Mutating a nanobody against a bacterial DUF4160 protein

The target is a bacterial DUF4160 domain-containing protein, or possibly one domain of it. The site is a loop with a strand on one side and a helix on the other.

Target sequence: MCGTISLGKLKKSGYIFITWIGDHDPYHVHIFKDGKEIAKYNLEDNVVIKGKINNKILKAIAELRKEKRL

Starting nanobody sequence: QVQLVESGGGLVQAGGSLRLSCAASGAIDDLAVMTWFRQAPGKEREFVAAVFMFDDSTTYLPSVKGRFTISRDNAKNTVYLQMSSLKPEDTAVYYCGGIKYYSGLSAEDVDYWGQGTQVTVSS

Backbone model:
Amino acid sequence: MCGTISLGKLKKSGYIFITWIGDHDPYHVHIFKDGKEIAKYNLEDNVVIKGKINNKILKAIAELRKEKRL
Amino acid sequence: QVQLVESGGGLVQAGGSLRLSCAASGAIDDLAVMTWFRQAPGKEREFVAAVFMFDDSTTYLPSVKGRFTISRDNAKNTVYLQMSSLKPEDTAVYYCGGIKYYSGLSAEDVDYWGQGTQVTVSS
Repeated sequence: MCGTISLGKLKKSGYIFITWIGDHDPYHVHIFKDGKEIAKYNLEDNVVIKGKINNKILKAIAELRKEKRL
Repeated sequence: QVQLVESGGGLVQAGGSLRLSCAASGAIDDLAVMTWFRQAPGKEREFVAAVFMFDDSTTYLPSVKGRFTISRDNAKNTVYLQMSSLKPEDTAVYYCGGIKYYSGLSAEDVDYWGQGTQVTVSS
């Protein structure tokens, strides 16, 4: 349940995007589908830390940033 | 289920320019990244350039940055590599690649390859 803290949980395009209280530098997000973590993405450098992401996830991240929710 | 066909290769003098084309067909809406790689004789395939399909952002091999430009047309079915200030070391077979699941830009990350087009730069 790490990452269920309300400050970092976002739902977009069928994925859940979570930052934790006390997340480290660089700033990054954990990405979940159907309750399973599928990737970690570095928001500072725009690179995948772990896992793989498709174009739908990339679009979702960009939209969340434009909305200032990331 | 993506088909990629390169064209535009040929023989060109050092300092010259050439534009490569990559026509994409099939399930192209699933692609996250389109890339160009190249392979000189006896060498591994080397990343050259990439464009992210969502926002058209680009990334380049440092040695070609400022000389090569990756771009897409309005239909978004064709990706180009505009090459200028060509050098003999740019001589290679150039491959178009498609990435469905982005995690990196190495050759192992590419899901679909074209058959390649030869570029030869004479001194």

Both chains are numbered sequentially, without an antibody numbering scheme. At the start, the nanobody's CDR3 lies against the target's Val48 and the loop from Lys52 to Asn54, while CDR1 and CDR2 meet the helix at Asn55, Lys59 and Ala62. All structures and binding outcomes here are computed, and none has been measured. Every mutation is in the nanobody, and each mutant is built on and compared with the best design so far, the incumbent.

1. Phe54 in CDR2 rests on the target's Lys59 and Ala62. Does F54L leave predicted binding unchanged? No, it goes down, and the starting design remains the incumbent. The mutant has no reliable pose to inspect, but leucine probably covers this part of the helix less well than a broad, flat ring.

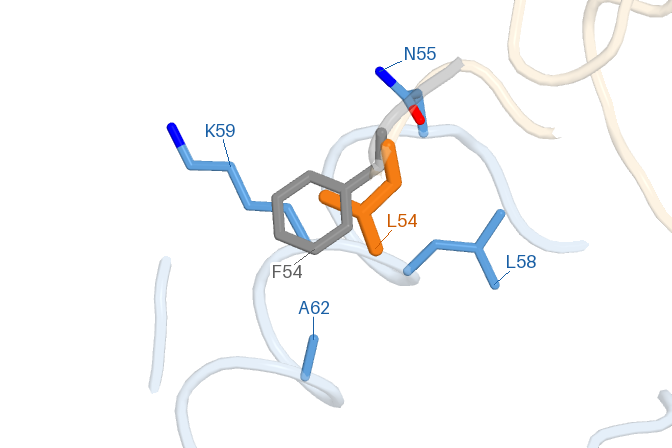
F54L laid onto the earlier design's pose near the target's Asn55, Leu58, Lys59 and Ala62, with the old side chain gray, the new one orange and target residues blue. Dashes in these pictures mark polar contacts in a single prediction; the text goes by what most predictions agree on, which may be fewer bonds.

2. Leu31 in CDR1 grazes the target's Asn55, while in CDR3 Ile99 makes no lasting contact and Ser103 lies against the target's Lys52. Where does L31F with I99L and S103A belong: stronger binder, weaker binder or no change? It is a stronger binder by prediction and becomes the incumbent. The mutated positions keep their contacts, but the backbone of the nanobody's Asp29 now hydrogen-bonds to the target's Asn55, and its Tyr101 reaches the target's Ile53. The loops may sit better, though no single mutation can take the credit.

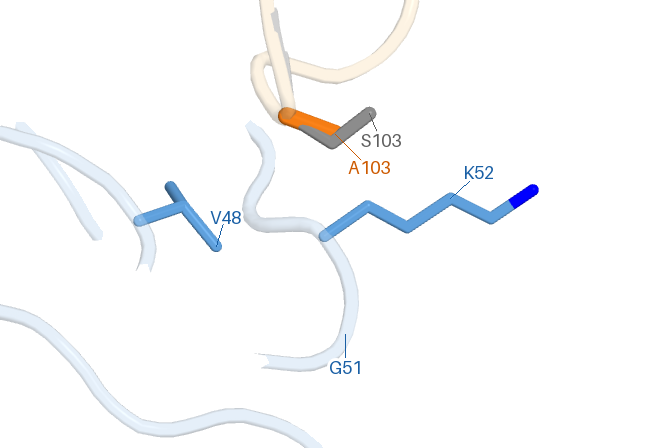
S103A beside the target's Val48, Gly51 and Lys52.

3. Tyr102 in CDR3 packs against the target's Val48, Ile53 and Leu58. Its side chain hydrogen-bonds to the backbone of Asn46, and its own backbone pairs with that of Ile53. Does Y102H compromise binding? Yes, predicted binding is severely compromised, and the incumbent stays. No dependable pose emerges. Histidine is shorter and more polar, so it probably neither fills this hydrophobic patch nor reaches Asn46.

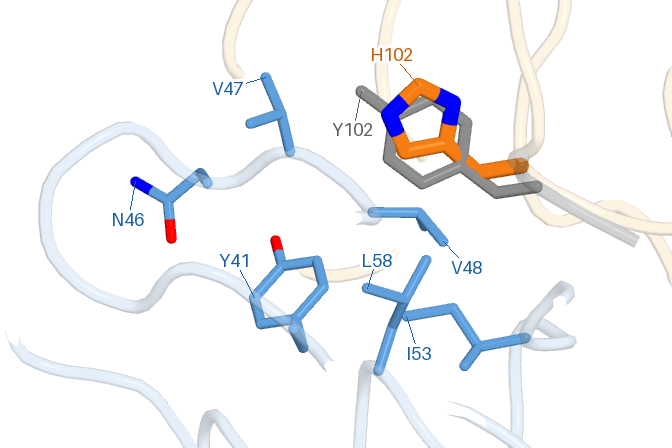
Y102H among the target's Tyr41, Asn46, Val47, Val48, Ile53 and Leu58.

4. Leu105 and Ser106 in CDR3 have no regular contact with the target. What's the verdict on L105F with S106G? Favourable: modelled binding improves, and both are carried forward. Neither new residue settles against the target, but Phe52 in CDR2 now packs against the target's Leu58. The effect is presumably indirect, perhaps through the shape of CDR3, and could come from either mutation or both.

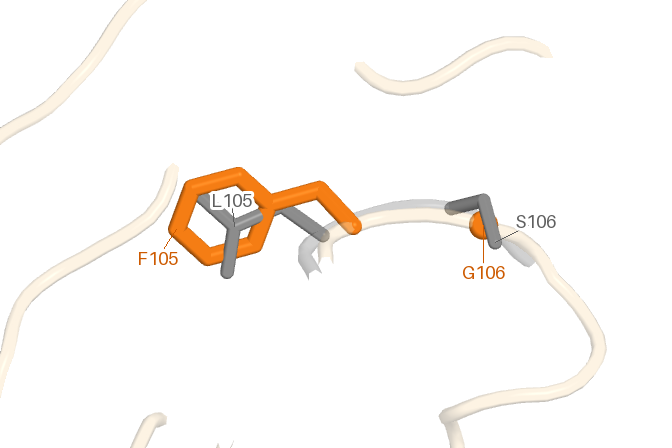
L105F and S106G, with no target residue near enough to draw.

5. Ala32 in CDR1 sits against the target's Asn55, and Tyr101 in CDR3 lies along the target's Lys52, Ile53 and Asn54. Does A32N with Y101W leave binding unchanged? No, it is predicted to fall steeply, and the pair is dropped. The mutant cannot be placed with confidence. Both side chains grow at positions already touching the target, so crowding is plausible at either one.

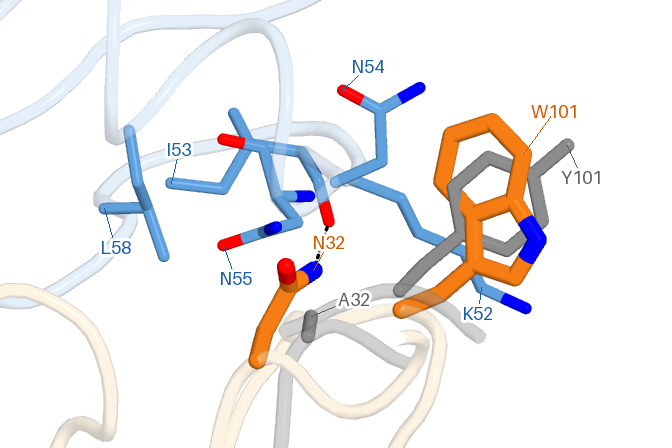
A32N and Y101W with the target's Lys52, Ile53, Asn54, Asn55 and Leu58.

6. Phe31 brushes the target's Asn55, and Phe52 rests on its Leu58. Phe54 covers the target's Leu58, Lys59 and Ala62, with a backbone hydrogen bond to Asn55. Is F31Y with F52V and F54P a stronger binder, a weaker binder or no different? A weaker binder in the model, so the incumbent holds. Val52 still meets Leu58, Tyr31 gains a backbone hydrogen bond to Asn55, and Tyr102 reaches the target's Tyr41. However, Ala32 leaves Asn55, and Pro54 loses Ala62 and the hydrogen bond, which a proline backbone cannot donate. Thinner coverage of the helix is a likely cause, though the mutations cannot be separated.

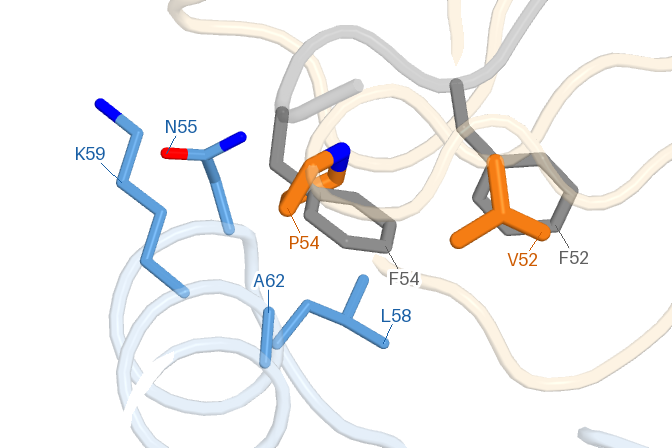
F54P and F52V facing the target's Asn55, Leu58, Lys59 and Ala62.

7. Asp29 in CDR1 and Phe54 both hydrogen-bond through their backbones to the target's Asn55. Phe54 also packs against the helix, and Tyr101 against the loop. Does D29H with F54Y and Y101D compromise binding? Yes, heavily, according to the prediction, and none is kept. His29 retains its hydrogen bond, Tyr54 keeps the packing but loses the bond, and Asp101 touches the same loop residues. Such similar contacts explain little of so large a drop. One possibility is that a short, charged aspartate replaces a ring poorly, even beside the target's Lys52.

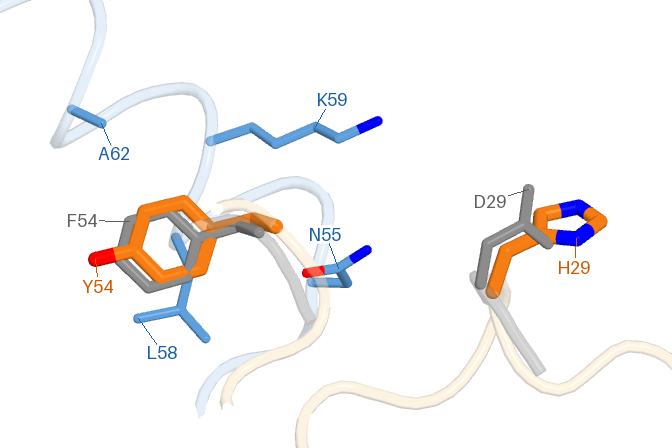
F54Y and D29H near the target's Asn55, Leu58, Lys59 and Ala62.

8. Phe52 in CDR2 leans on the target's Leu58. What's the verdict on F52W? Very unfavourable, with much weaker predicted binding, so phenylalanine stays. The pose becomes uncertain. Tryptophan's double ring may be too large for the space beside the helix.

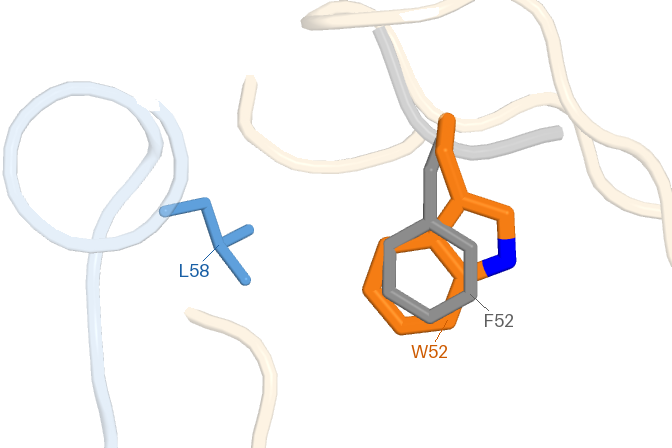
F52W next to the target's Leu58.

9. Val33 in CDR1 makes no consistent contact with the target. Does V33I leave binding unchanged? No, computed binding goes up, and this mutant is the new incumbent. Ile33 has no lasting contact either, but the nanobody's Tyr102 now packs against the target's Tyr41. The extra methylene may fill space within the nanobody and help position its loops.

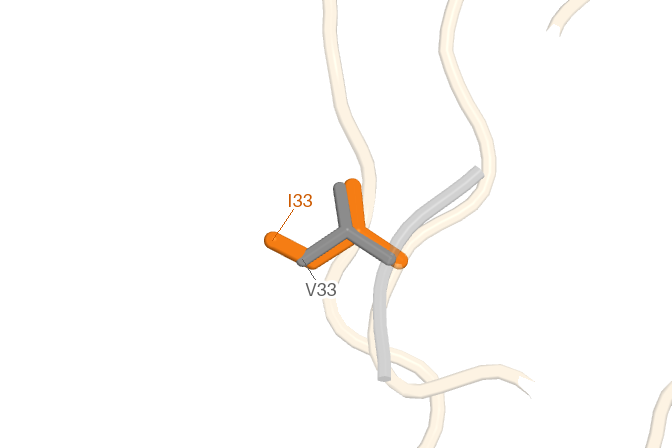
V33I, with no target residue within drawing range.

10. Ala32 presses against the target's Asn55. Which bin takes A32S: stronger binder, weaker binder or no change? Weaker binder, the model says, and alanine is retained. Ser32 hydrogen-bonds to the backbone of Asn55, while the nanobody's Asp29 loses its own bond to that residue. The trade may not repay the cost of taking a hydroxyl away from water.

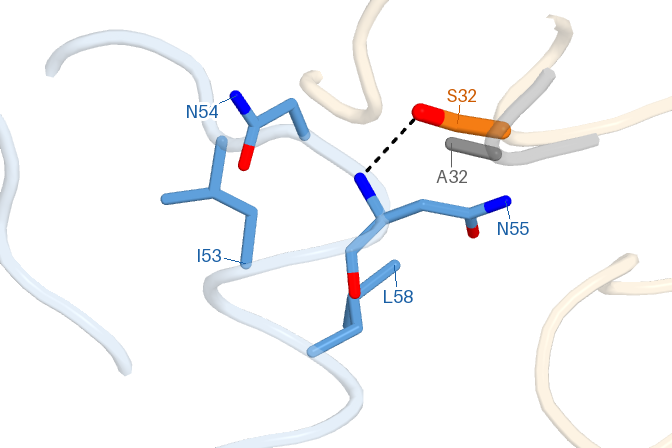
A32S beside the target's Ile53, Asn54, Asn55 and Leu58.

11. Ala103 in CDR3 touches the target's Lys52. Does A103Q compromise binding? No, predicted binding is essentially intact, though with no gain the incumbent stays. Gln103 packs against the same lysine. The position probably lies at an open edge, where a longer polar side chain can extend into water.

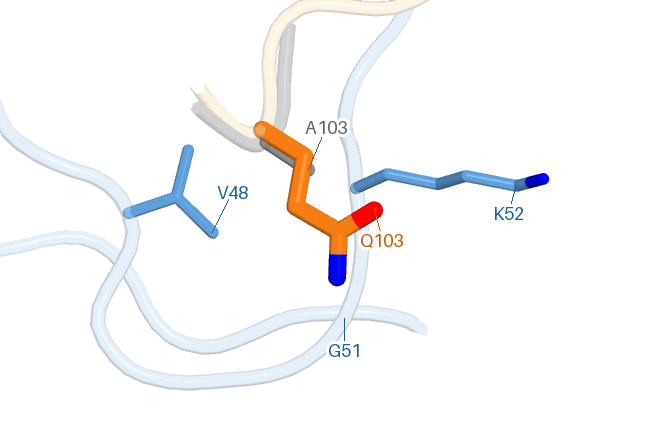
A103Q near the target's Val48, Gly51 and Lys52.

12. Tyr101 lies across the target's Lys52, Ile53 and Asn54. What's the verdict on Y101F? Neutral: modelled binding is about the same, and the incumbent keeps its tyrosine. Phe101 meets the same loop residues, which suggests that the ring does the work and the hydroxyl adds little.

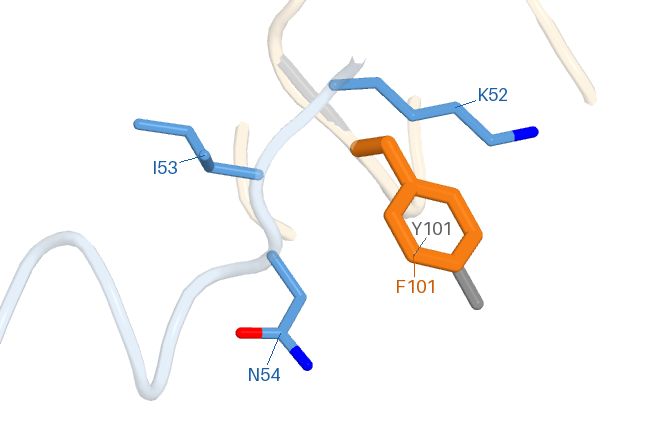
Y101F along the target's Lys52, Ile53 and Asn54.

13. Tyr102 now packs against the target's Tyr41, Val47, Val48, Ile53 and Leu58, with hydrogen bonds to the backbones of Asn46 and Ile53. Does Y102F leave binding unchanged? No, it drops sharply in the prediction, and the mutation is discarded. Phe102 keeps the backbone pairing and most of the packing but loses Asn46 and Tyr41. A backbone hydrogen bond from the nanobody's Phe54 to the target's Asn55 does not make up for it. Since only the hydroxyl has been removed, its bond to Asn46 appears central, perhaps by holding the ring in place.

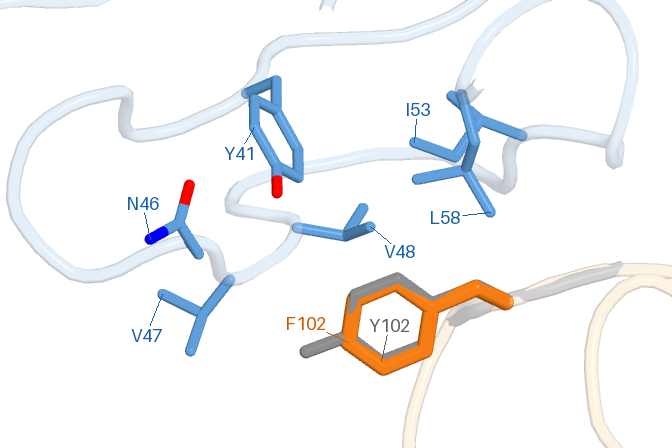
Y102F among the target's Tyr41, Asn46, Val47, Val48, Ile53 and Leu58.

14. Phe31 and the CDR2 residue Met53 only skim the target's Asn55, while Tyr102 is hydrogen-bonded and packed between the target's strand, loop and helix. Is F31L with M53S and Y102H stronger, weaker or unchanged? It is predicted to be a much weaker binder, and the incumbent stands. There is no trustworthy pose. Y102H alone was very damaging in mutant 3 and could account for this, so little can be concluded about the other mutations.

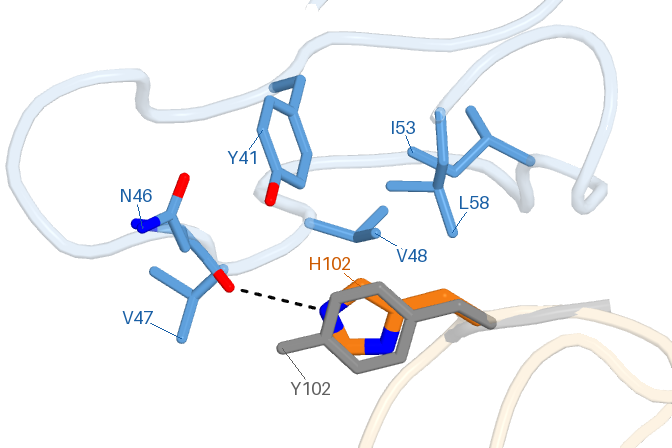
Y102H with the target's Tyr41, Asn46, Val47, Val48, Ile53 and Leu58.

15. Asp29 has a backbone hydrogen bond to the target's Asn55, Phe31 grazes that residue, and Tyr102 fills the patch around the target's Val48 and Ile53. Does D29E with F31W and Y102G compromise binding? Yes, the computed loss is large, and all are set aside. The nanobody takes a different pose, with Glu29 and Trp31 out of steady contact and Gly102 pairing backbones with the target's Gly35. Losing the tyrosine side chain probably removes the anchor for the original pose.

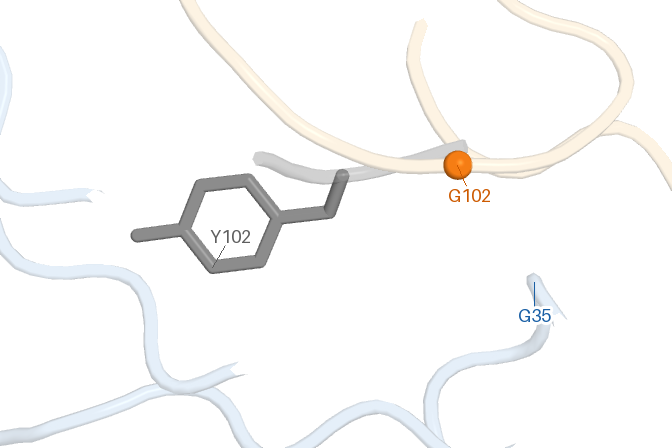
Y102G near the target's Gly35, with the old binder laid onto the new pose.

16. Met53 in CDR2 makes only glancing contact with the target's Asn55. What's the verdict on M53L? Favourable: binding is predicted to improve, and the mutant takes over as incumbent. Leu53 touches Asn55 just as lightly, and the nanobody's Asp29 loses its hydrogen bond there, so the contacts do not explain the gain. The less flexible leucine might steady CDR2 between Phe52 and Phe54.

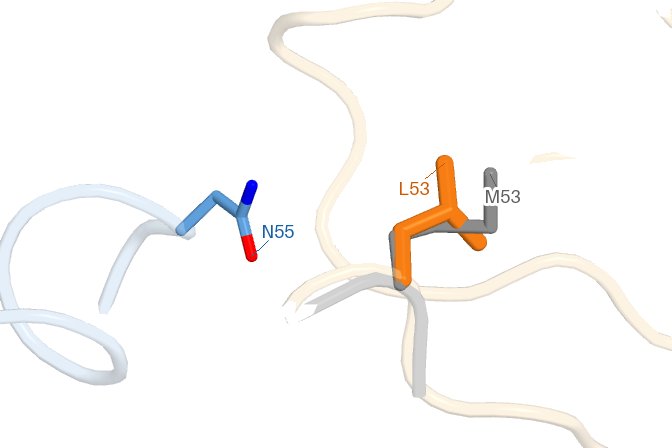
M53L beside the target's Asn55.

17. In CDR3, Tyr101 follows the target's loop, Tyr102 bonds to the backbones of its Asn46 and Ile53, and Ala103 meets its Lys52. Does Y101M with Y102N and A103I leave binding unchanged? No, modelled binding goes far down, and the incumbent remains. The pose changes: Met101 just reaches the target's Gly35, and Asn102 has no lasting contact. Ile103 packs against the target's Ile16, Ile18, Phe32 and Gly35, with a backbone hydrogen bond to Lys9. These new contacts seem a poor substitute for those of the tyrosines, although blame cannot be divided among the mutations.

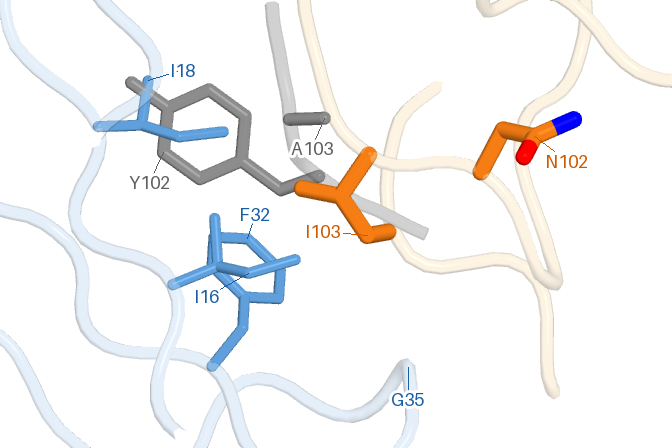
Y102N and A103I near the target's Ile16, Ile18, Phe32 and Gly35, with the old binder laid onto the new pose.

18. Ala32 now lightly touches the target's Asn55 and Leu58. How does A32G sort: stronger binder, weaker binder or no change? Weaker binder by prediction, so alanine stays. Gly32 keeps the light contacts, the backbones of the nanobody's Asp29 and Asp30 hydrogen-bond to Asn55, and Ile33 reaches Leu58. Yet Phe54 loses the target's Ala62, and Tyr101 loses its Ile53. Glycine may loosen CDR1 and shift the fit at the expense of aromatic packing.

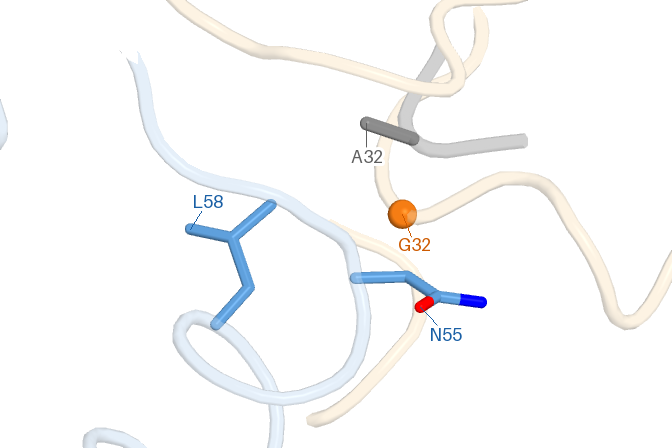
A32G near the target's Asn55 and Leu58.

The best design overall is mutant 16, which carries L31F, V33I, M53L, I99L, S103A, L105F and S106G. It is predicted to bind far better than the starting nanobody, and its modelled interface is confident.

Final nanobody sequence: QVQLVESGGGLVQAGGSLRLSCAASGAIDDFAIMTWFRQAPGKEREFVAAVFLFDDSTTYLPSVKGRFTISRDNAKNTVYLQMSSLKPEDTAVYYCGGLKYYAGFGAEDVDYWGQGTQVTVSS

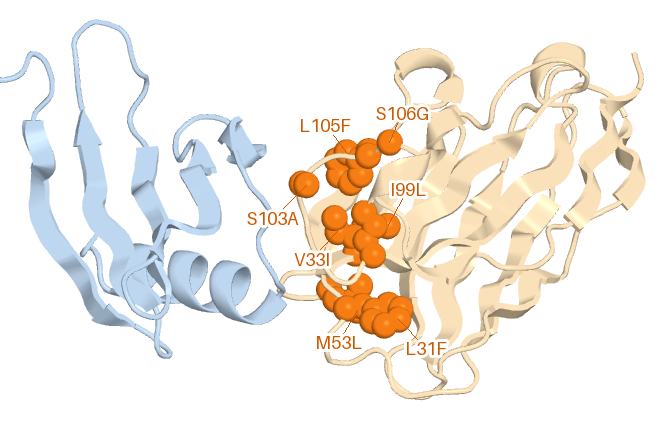
The whole final complex, with the target pale blue, the nanobody pale orange and the side chains that differ from the start as orange spheres.

The predictions favour, above all, tyrosine at nanobody position 102. Its ring packs against the target's Tyr41, Val47, Val48, Ile53 and Leu58, its hydroxyl bonds to the backbone of Asn46, and its backbone pairs with Ile53. Every mutant that replaces it fares far worse. Position 101 suits tyrosine or phenylalanine along the target's Lys52 to Asn54, and position 103 accepts alanine or glutamine beside Lys52. On the helix, the favoured side chains are Phe52 against the target's Leu58 and Phe54 across Leu58, Lys59 and Ala62, with a small, nonpolar alanine at position 32.

The predictions argue against enlarging the nanobody's Phe52 to tryptophan, trimming Phe54 to leucine, putting serine or glycine at 32, or trading aromatic packing for hydrogen bonds to the target's Asn55. They favour keeping the aromatic contacts intact and making modest hydrophobic changes around them, such as isoleucine at 33 and leucine at 53.